# Side-chain swaps in a minibinder for GadX

The target was the HTH-type transcriptional regulator GadX from Sphingobacterium spiritivorum, possibly one domain of the full protein: MEPHWLCSPIFFKKINIREHAVKKEIAQGSEPFTILRDRLICQLHRPWPALEILASEHNMSKTKFVQSFTRIFGKNYSQFYLDARMEKAAKMILEGVSISVTGMEVGYTNLGHFSKIFKRYYGISPRKYAKKKEIILAQTHPTVA

The starting design was a 71-residue minibinder: NEEEEMREVLYEMLLPLVKQALPNISKKEREKKVEELLKKYPGKKIIEIIKKEMSEDKSPSQKELFKALVQ

The predicted pose of the binder on its target:
Amino acid sequence: MEPHWLCSPIFFKKINIREHAVKKEIAQGSEPFTILRDRLICQLHRPWPALEILASEHNMSKTKFVQSFTRIFGKNYSQFYLDARMEKAAKMILEGVSISVTGMEVGYTNLGHFSKIFKRYYGISPRKYAKKKEIILAQTHPTVA
Amino acid sequence: NEEEEMREVLYEMLLPLVKQALPNISKKEREKKVEELLKKYPGKKIIEIIKKEMSEDKSPSQKELFKALVQ
Repeated sequence: MEPHWLCSPIFFKKINIREHAVKKEIAQGSEPFTILRDRLICQLHRPWPALEILASEHNMSKTKFVQSFTRIFGKNYSQFYLDARMEKAAKMILEGVSISVTGMEVGYTNLGHFSKIFKRYYGISPRKYAKKKEIILAQTHPTVA
Repeated sequence: NEEEEMREVLYEMLLPLVKQALPNISKKEREKKVEELLKKYPGKKIIEIIKKEMSEDKSPSQKELFKALVQ
């Protein structure tokens, strides 16, 4: 099992000590958000932190944090994590992970809710996606006899 | 029949791929772009397009190929 939770908040605090090492080409407002992106992507299976907590960790008001997040990522916090969860879910299904494990690994405790959200996002249910992916991969031939 | 079943498979597999490539267009516009791809290319070509886009080892230029195709 690959431990996603190695990206703990304590580890991120130690990374903050390295801020000046990454100043070279990057606007100062965007580097902490790159580290935040990587942290949040490691936590897709858990509820994402409250915006108040993230803002405090970045020494910002909630309002300024939300504005900065949207400016830097081009989407709000809710849309960012939905996009990340669905991208990971599609990848896991393509790799053959079961629908139930996939849903839990991207943060859904209710499989029906996961299936509904996935279908709304992609236009096809996760079960159909897995099945039809197998059909596509089987085309153009087995060279084995 | 098998041709109609395969066309449905291709249609439904293209929907998530177009969503990933063009995340900001509407559901109706995604469906329109999928129909346009199915009309423009034979099924054998569509299968190859889908397989390439599902590949895990895409280079940055390969990631942009599908996006260009659907725009």

The site lay mostly near the target's C-terminus, where Tyr121, Tyr122, Ile124 and Tyr129 offered aromatic and aliphatic surface. Beyond them came Lys132 and Lys133, then a nonpolar run of Ile135, Ile136 and Leu137, and Gln139 in a loop. The target's Leu94 and Glu95 bordered the site, which the binder met with its helices 1 and 3.

The structures and outcomes described here were all computed, so a prediction, not an assay, settled each comparison. Every design carried one swap and was compared with the running best, initially the starting design.

## The contact faces of helices 1 and 3

The first design changed glutamate 12 to arginine in the binder's helix 1, and it ranked far worse. Glu12 had rested against the target's Ile124 and Lys132 and formed a salt bridge with that lysine. With arginine, no reliable complex was predicted. Reversing the charge probably turned an attraction into a repulsion, and the starting design remained the running best.

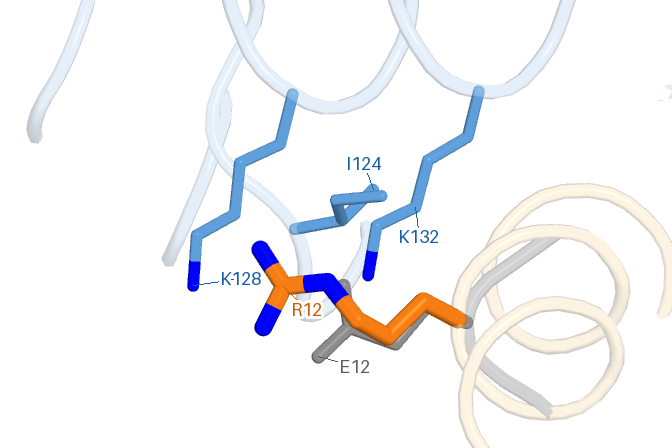
Glutamate 12 to arginine near the target's Ile124, Lys128 and Lys132, with the old side chain gray, the new one orange and target residues blue. Throughout, dashed lines are the polar contacts of just the one model drawn; the description keeps to bonds found in a majority of the models.

Swapping glutamine 20 to methionine, farther along helix 1, was predicted to be beneficial. Gln20 had both touched the target's Tyr122 and hydrogen-bonded to it. Methionine gave up the bond but kept the packing, while the binder's Arg30 gained a hydrogen bond to the backbone of the target's Tyr121. A flexible, nonpolar side chain may suit the tyrosine ring better than an amide does, though the new Arg30 bond could also have contributed. This design became the running best.

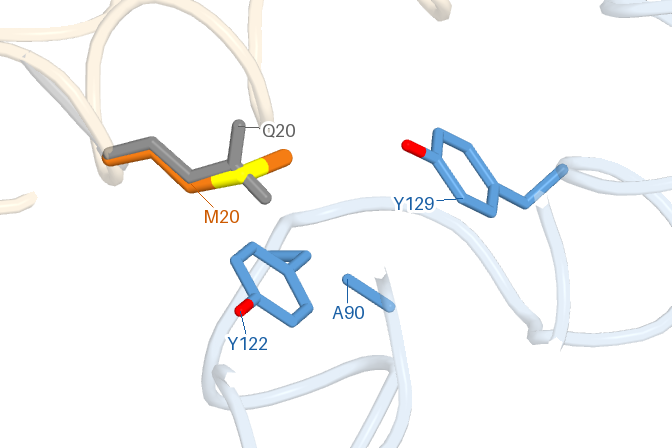
Glutamine 20 to methionine, with the target's Ala90, Tyr122 and Tyr129.

In helix 3, lysine 51 to glutamate was strongly disfavored by the calculation. Lys51 had lain along the target's Ile136, Leu137 and Gln139 and hydrogen-bonded to the Gln139 backbone. The glutamate design could not be placed on the target with confidence. Lysine has a long hydrocarbon stem for packing and a tip that donates hydrogen bonds, and the shorter, acidic glutamate likely failed in both roles. Lys51 was kept.

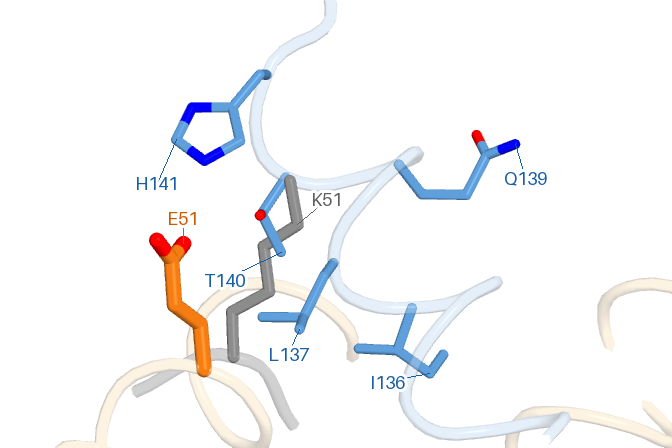
Lysine 51 to glutamate, with the target's Ile136, Leu137 and Gln139.

For methionine 13 to glutamine, back in helix 1, predicted binding was much weaker. Met13 had nestled against the target's Tyr129, Lys132 and Lys133, and without it the binder's position became uncertain. The two side chains are similar in size, which points to polarity as the problem. An amide set among an aromatic ring and lysine stems may lose its water without finding new hydrogen-bond partners. Methionine stayed.

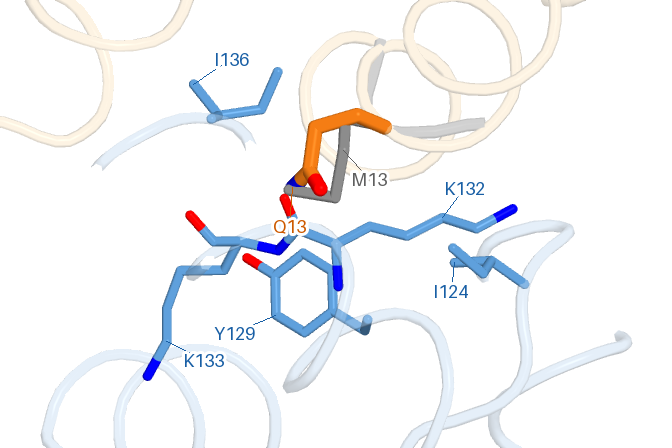
Methionine 13 to glutamine, with the target's Tyr129, Lys132 and Lys133.

The next design repeated glutamate 12 to arginine, now with Met20 present, and again ranked far worse. Glu12 had still held its salt bridge to the target's Lys132 and its contact with Ile124, and arginine once more yielded no dependable pose. Met20 evidently could not offset the charge reversal, so the swap was discarded.

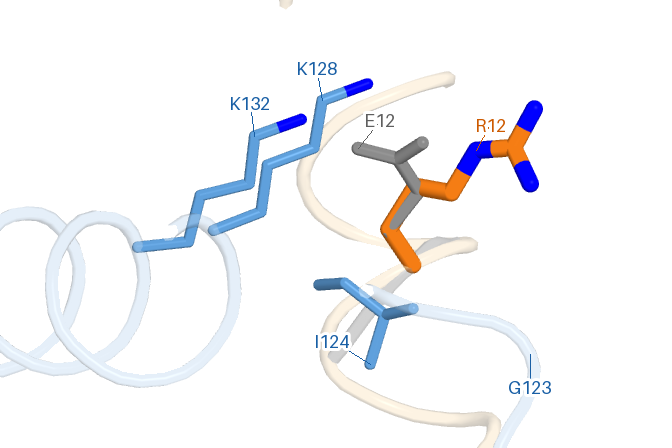
Glutamate 12 to arginine, with the target's Gly123, Ile124, Lys128 and Lys132.

## The end of helix 3 and the loop beyond

Changing glutamate 56 to phenylalanine, in the binder loop after helix 3, was predicted to be deleterious. Glu56 had sat near the target's Glu95, a pairing of like charges. Phenylalanine removed that pairing and reached the target's Phe11 instead. Both changes look helpful on paper, so the contacts did not explain the loss. Glu56 remained in the running best.

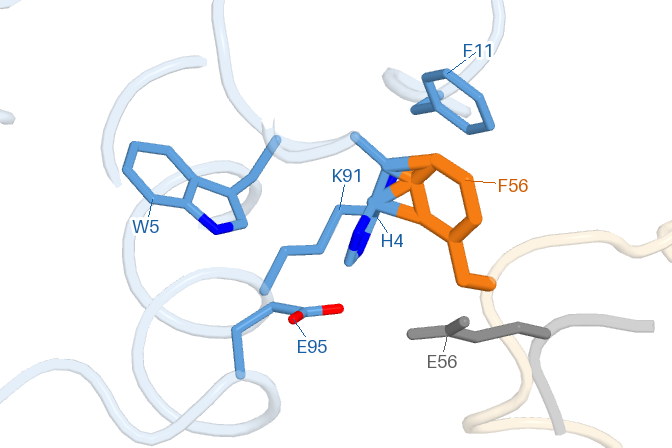
Glutamate 56 to phenylalanine, with the target's Trp5, Phe11, Lys91 and Glu95.

With methionine 54 to isoleucine, in helix 3, the design ranked better. Met54 had spread across the target's Leu94, Lys133, Ile136 and Leu137, whereas isoleucine touched only the two leucines. A branched side chain has less freedom to lose on binding and may have fitted that nonpolar pair more snugly, so fit seemed to matter more than reach. Ile54 joined Met20 in the running best.

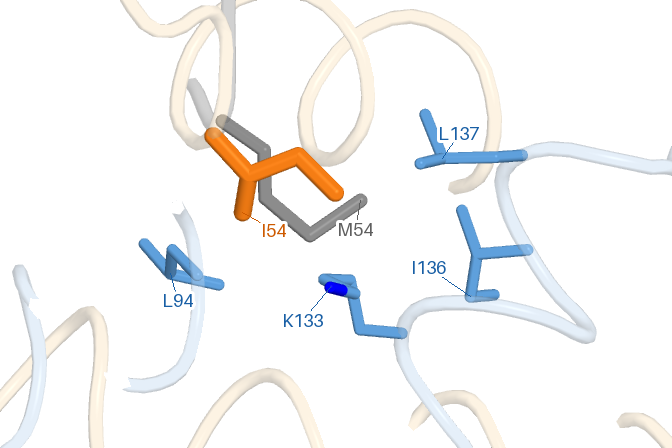
Methionine 54 to isoleucine, with the target's Leu94, Lys133, Ile136 and Leu137.

## The middle of helix 1

Proline 16 to arginine was predicted to be highly damaging. The binder's Pro16 had tucked its ring against the target's Tyr122, Ile124 and Tyr129, and the arginine design had no credible docked arrangement. A long, charged side chain was probably a poor match for this largely nonpolar cluster, and the swap was dropped.

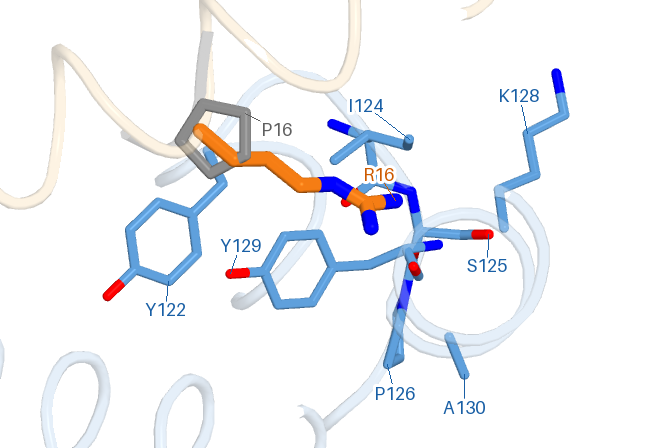
Proline 16 to arginine, with the target's Tyr122, Ile124, Lys128 and Tyr129.

At the same position, proline 16 to asparagine also ranked far worse. No trustworthy complex emerged to replace proline's contacts with the two tyrosines and Ile124. Because asparagine is small and uncharged, bulk and charge could not explain both results. The shared cause may have been added polarity, or loss of the way proline shapes the helix. Pro16 was retained.

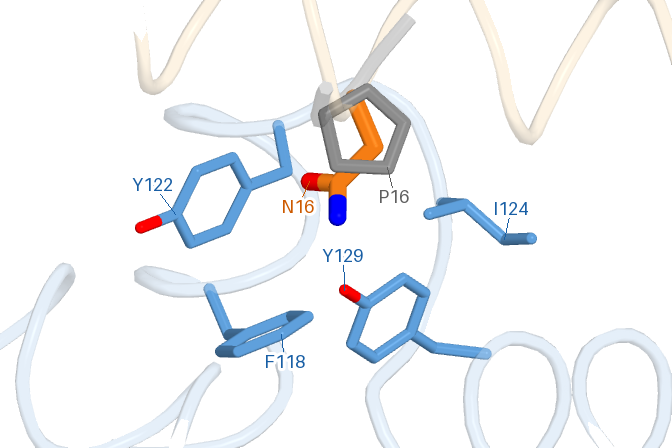
Proline 16 to asparagine, with the target's Phe118, Tyr122, Ile124 and Tyr129.

The calculation favored leucine 10 to methionine. The binder's Leu10 had only grazed the target's Ile136, and methionine made no consistent contact with the target, so the contacts offered no explanation for the gain. An indirect effect on the binder's own packing was possible but unproven. Met10 was carried forward with Met20 and Ile54.

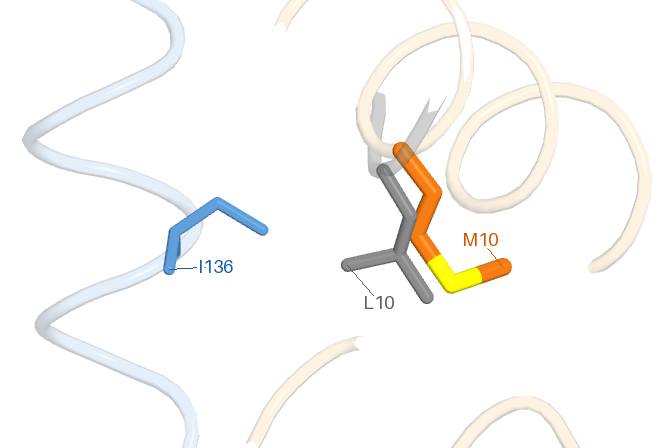
Leucine 10 to methionine, with the target's Ile136.

## Helices 2 and 3 and the loops

Lysine 39 to glutamate, in the binder's helix 2, was predicted to be neutral. Neither side chain engaged the target in a lasting way. Unlike the charge reversals at positions 12 and 51, this one lay away from the interface, which probably explains the lack of effect. The running best kept Lys39.

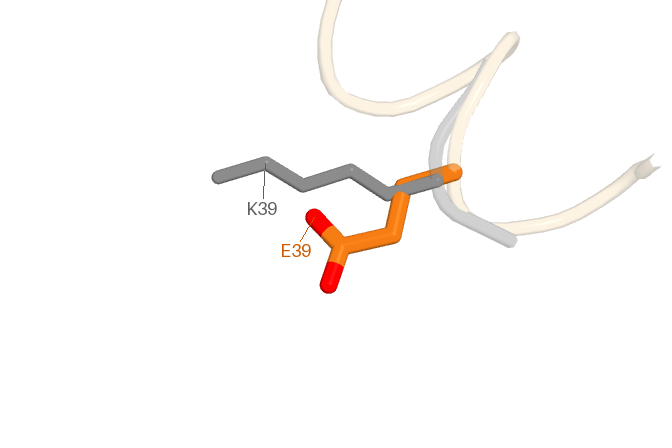
Lysine 39 to glutamate, with no target residue near enough to be drawn.

When the swap was isoleucine 54 to glutamate, predicted binding became far weaker. Ile54 had pressed against the target's Leu94 and Leu137, and glutamate left the complex poorly defined. Methionine and isoleucine had both been accommodated here, which suggests that the spot needed nonpolar packing. A carboxylate beside two leucines would be costly to strip of water, with nothing to pair with. Ile54 stayed.

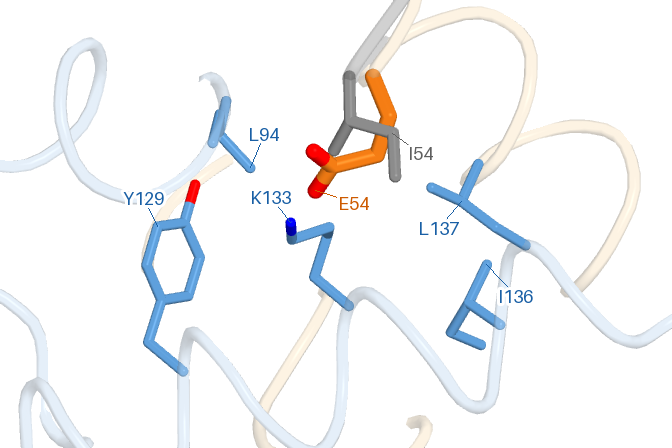
Isoleucine 54 to glutamate, with the target's Leu94, Lys133, Ile136 and Leu137.

Glutamate 56 to aspartate was predicted to be tolerated, ranking about level with the running best. The shorter side chain still put a negative charge near the target's Glu95. Taken with the phenylalanine design, this suggested that the like-charge pairing was no major liability, perhaps because a loop residue can stay well hydrated. The swap was not adopted.

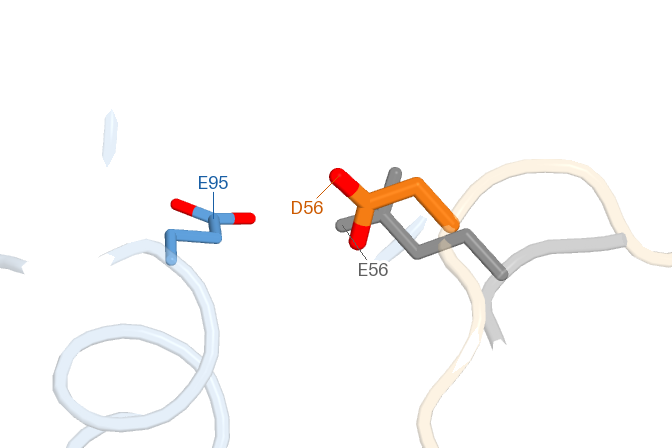
Glutamate 56 to aspartate, with the target's Glu95.

At the binder's N-terminus, asparagine 1 to serine left the ranking essentially unchanged. Neither small, polar residue made sustained contact with the target. Elsewhere, the binder's Glu56 no longer lay close to the target's Glu95, with no evident benefit. The running best retained Asn1.

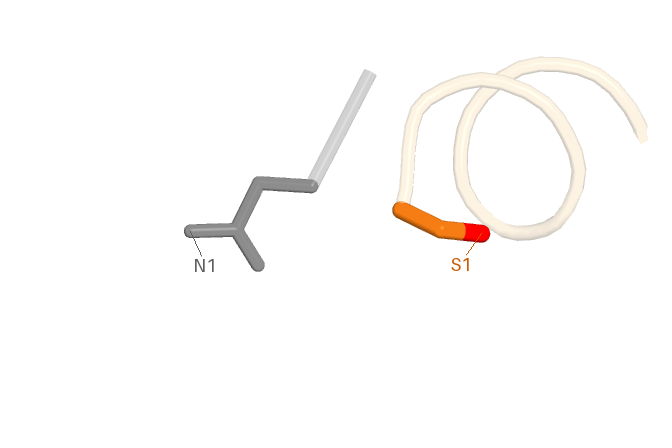
Asparagine 1 to serine, with no target residue within drawing range.

Replacing isoleucine 50 with leucine, in helix 3, was neutral in the calculation. Both isomers leaned on the target's Ile136. The binder's Ile54 picked up contacts with the target's Lys133 and Ile136, while the binder's Arg30 lost a hydrogen bond to the Tyr122 backbone. These shifts may have canceled out, or simply mattered little. Either aliphatic shape appeared to serve, and Ile50 remained.

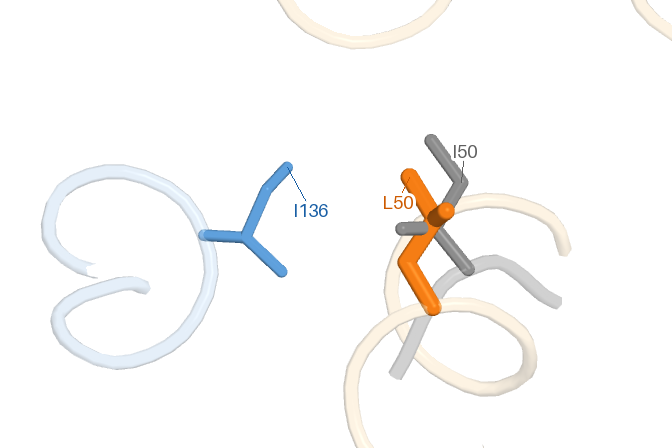
Isoleucine 50 to leucine, with the target's Ile136.

The design with proline 23 to glutamine, in the loop after helix 1, ranked far worse. Pro23 had made no stable contact with the target, yet the glutamine design could not be docked with any certainty. Lost contacts therefore did not account for the result. Proline restricts the backbone and may have held the turn that arranged the binder's helices. The swap was rejected.

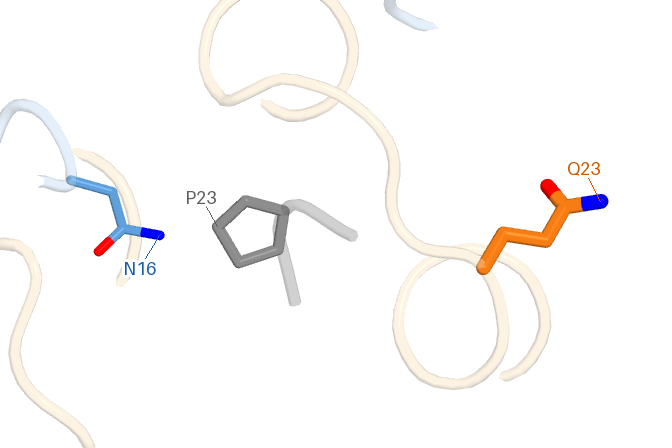
Proline 23 to glutamine, with the target's Asn16.

## The interface as a whole

The best design overall combined leucine 10 to methionine, glutamine 20 to methionine and methionine 54 to isoleucine. It ranked far better than the starting design, and its interface was predicted with confidence.

Its sequence was: NEEEEMREVMYEMLLPLVKMALPNISKKEREKKVEELLKKYPGKKIIEIIKKEISEDKSPSQKELFKALVQ

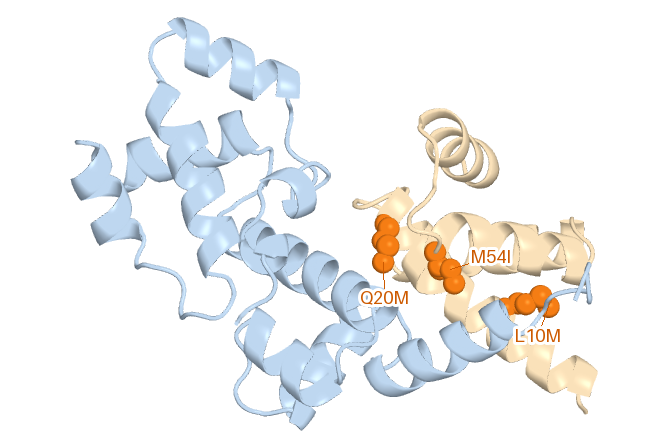
The whole final complex, with the target pale blue, the binder pale orange and the side chains that differ from the start as orange spheres.

Along the binder's helix 1, the predictions favored an acidic residue at position 12 to pair with the target's Lys132. They also favored nonpolar side chains against the target's tyrosines: Met13 at Tyr129, the compact Pro16 at Tyr122, Ile124 and Tyr129, and Met20 at Tyr122. Met10 was preferred to leucine for reasons the contacts did not reveal.

Along helix 3, they favored Lys51, which combined packing with a hydrogen bond to the target's Gln139 backbone, and the branched, nonpolar Ile54 against the target's Leu94 and Leu137. Position 50 accepted isoleucine or leucine. The binder's Met6, Val9, Leu15, Lys19, Arg30 and Ile47 also met the target, but none was varied. Positions 1 and 39 tolerated the swaps tried, and position 56 accepted either acidic residue.

The calculation disfavored phenylalanine at position 56 and, far more strongly, charge reversal at 12 or 51, polar or charged side chains at 13, 16 or 54, and glutamine in place of the loop's Pro23.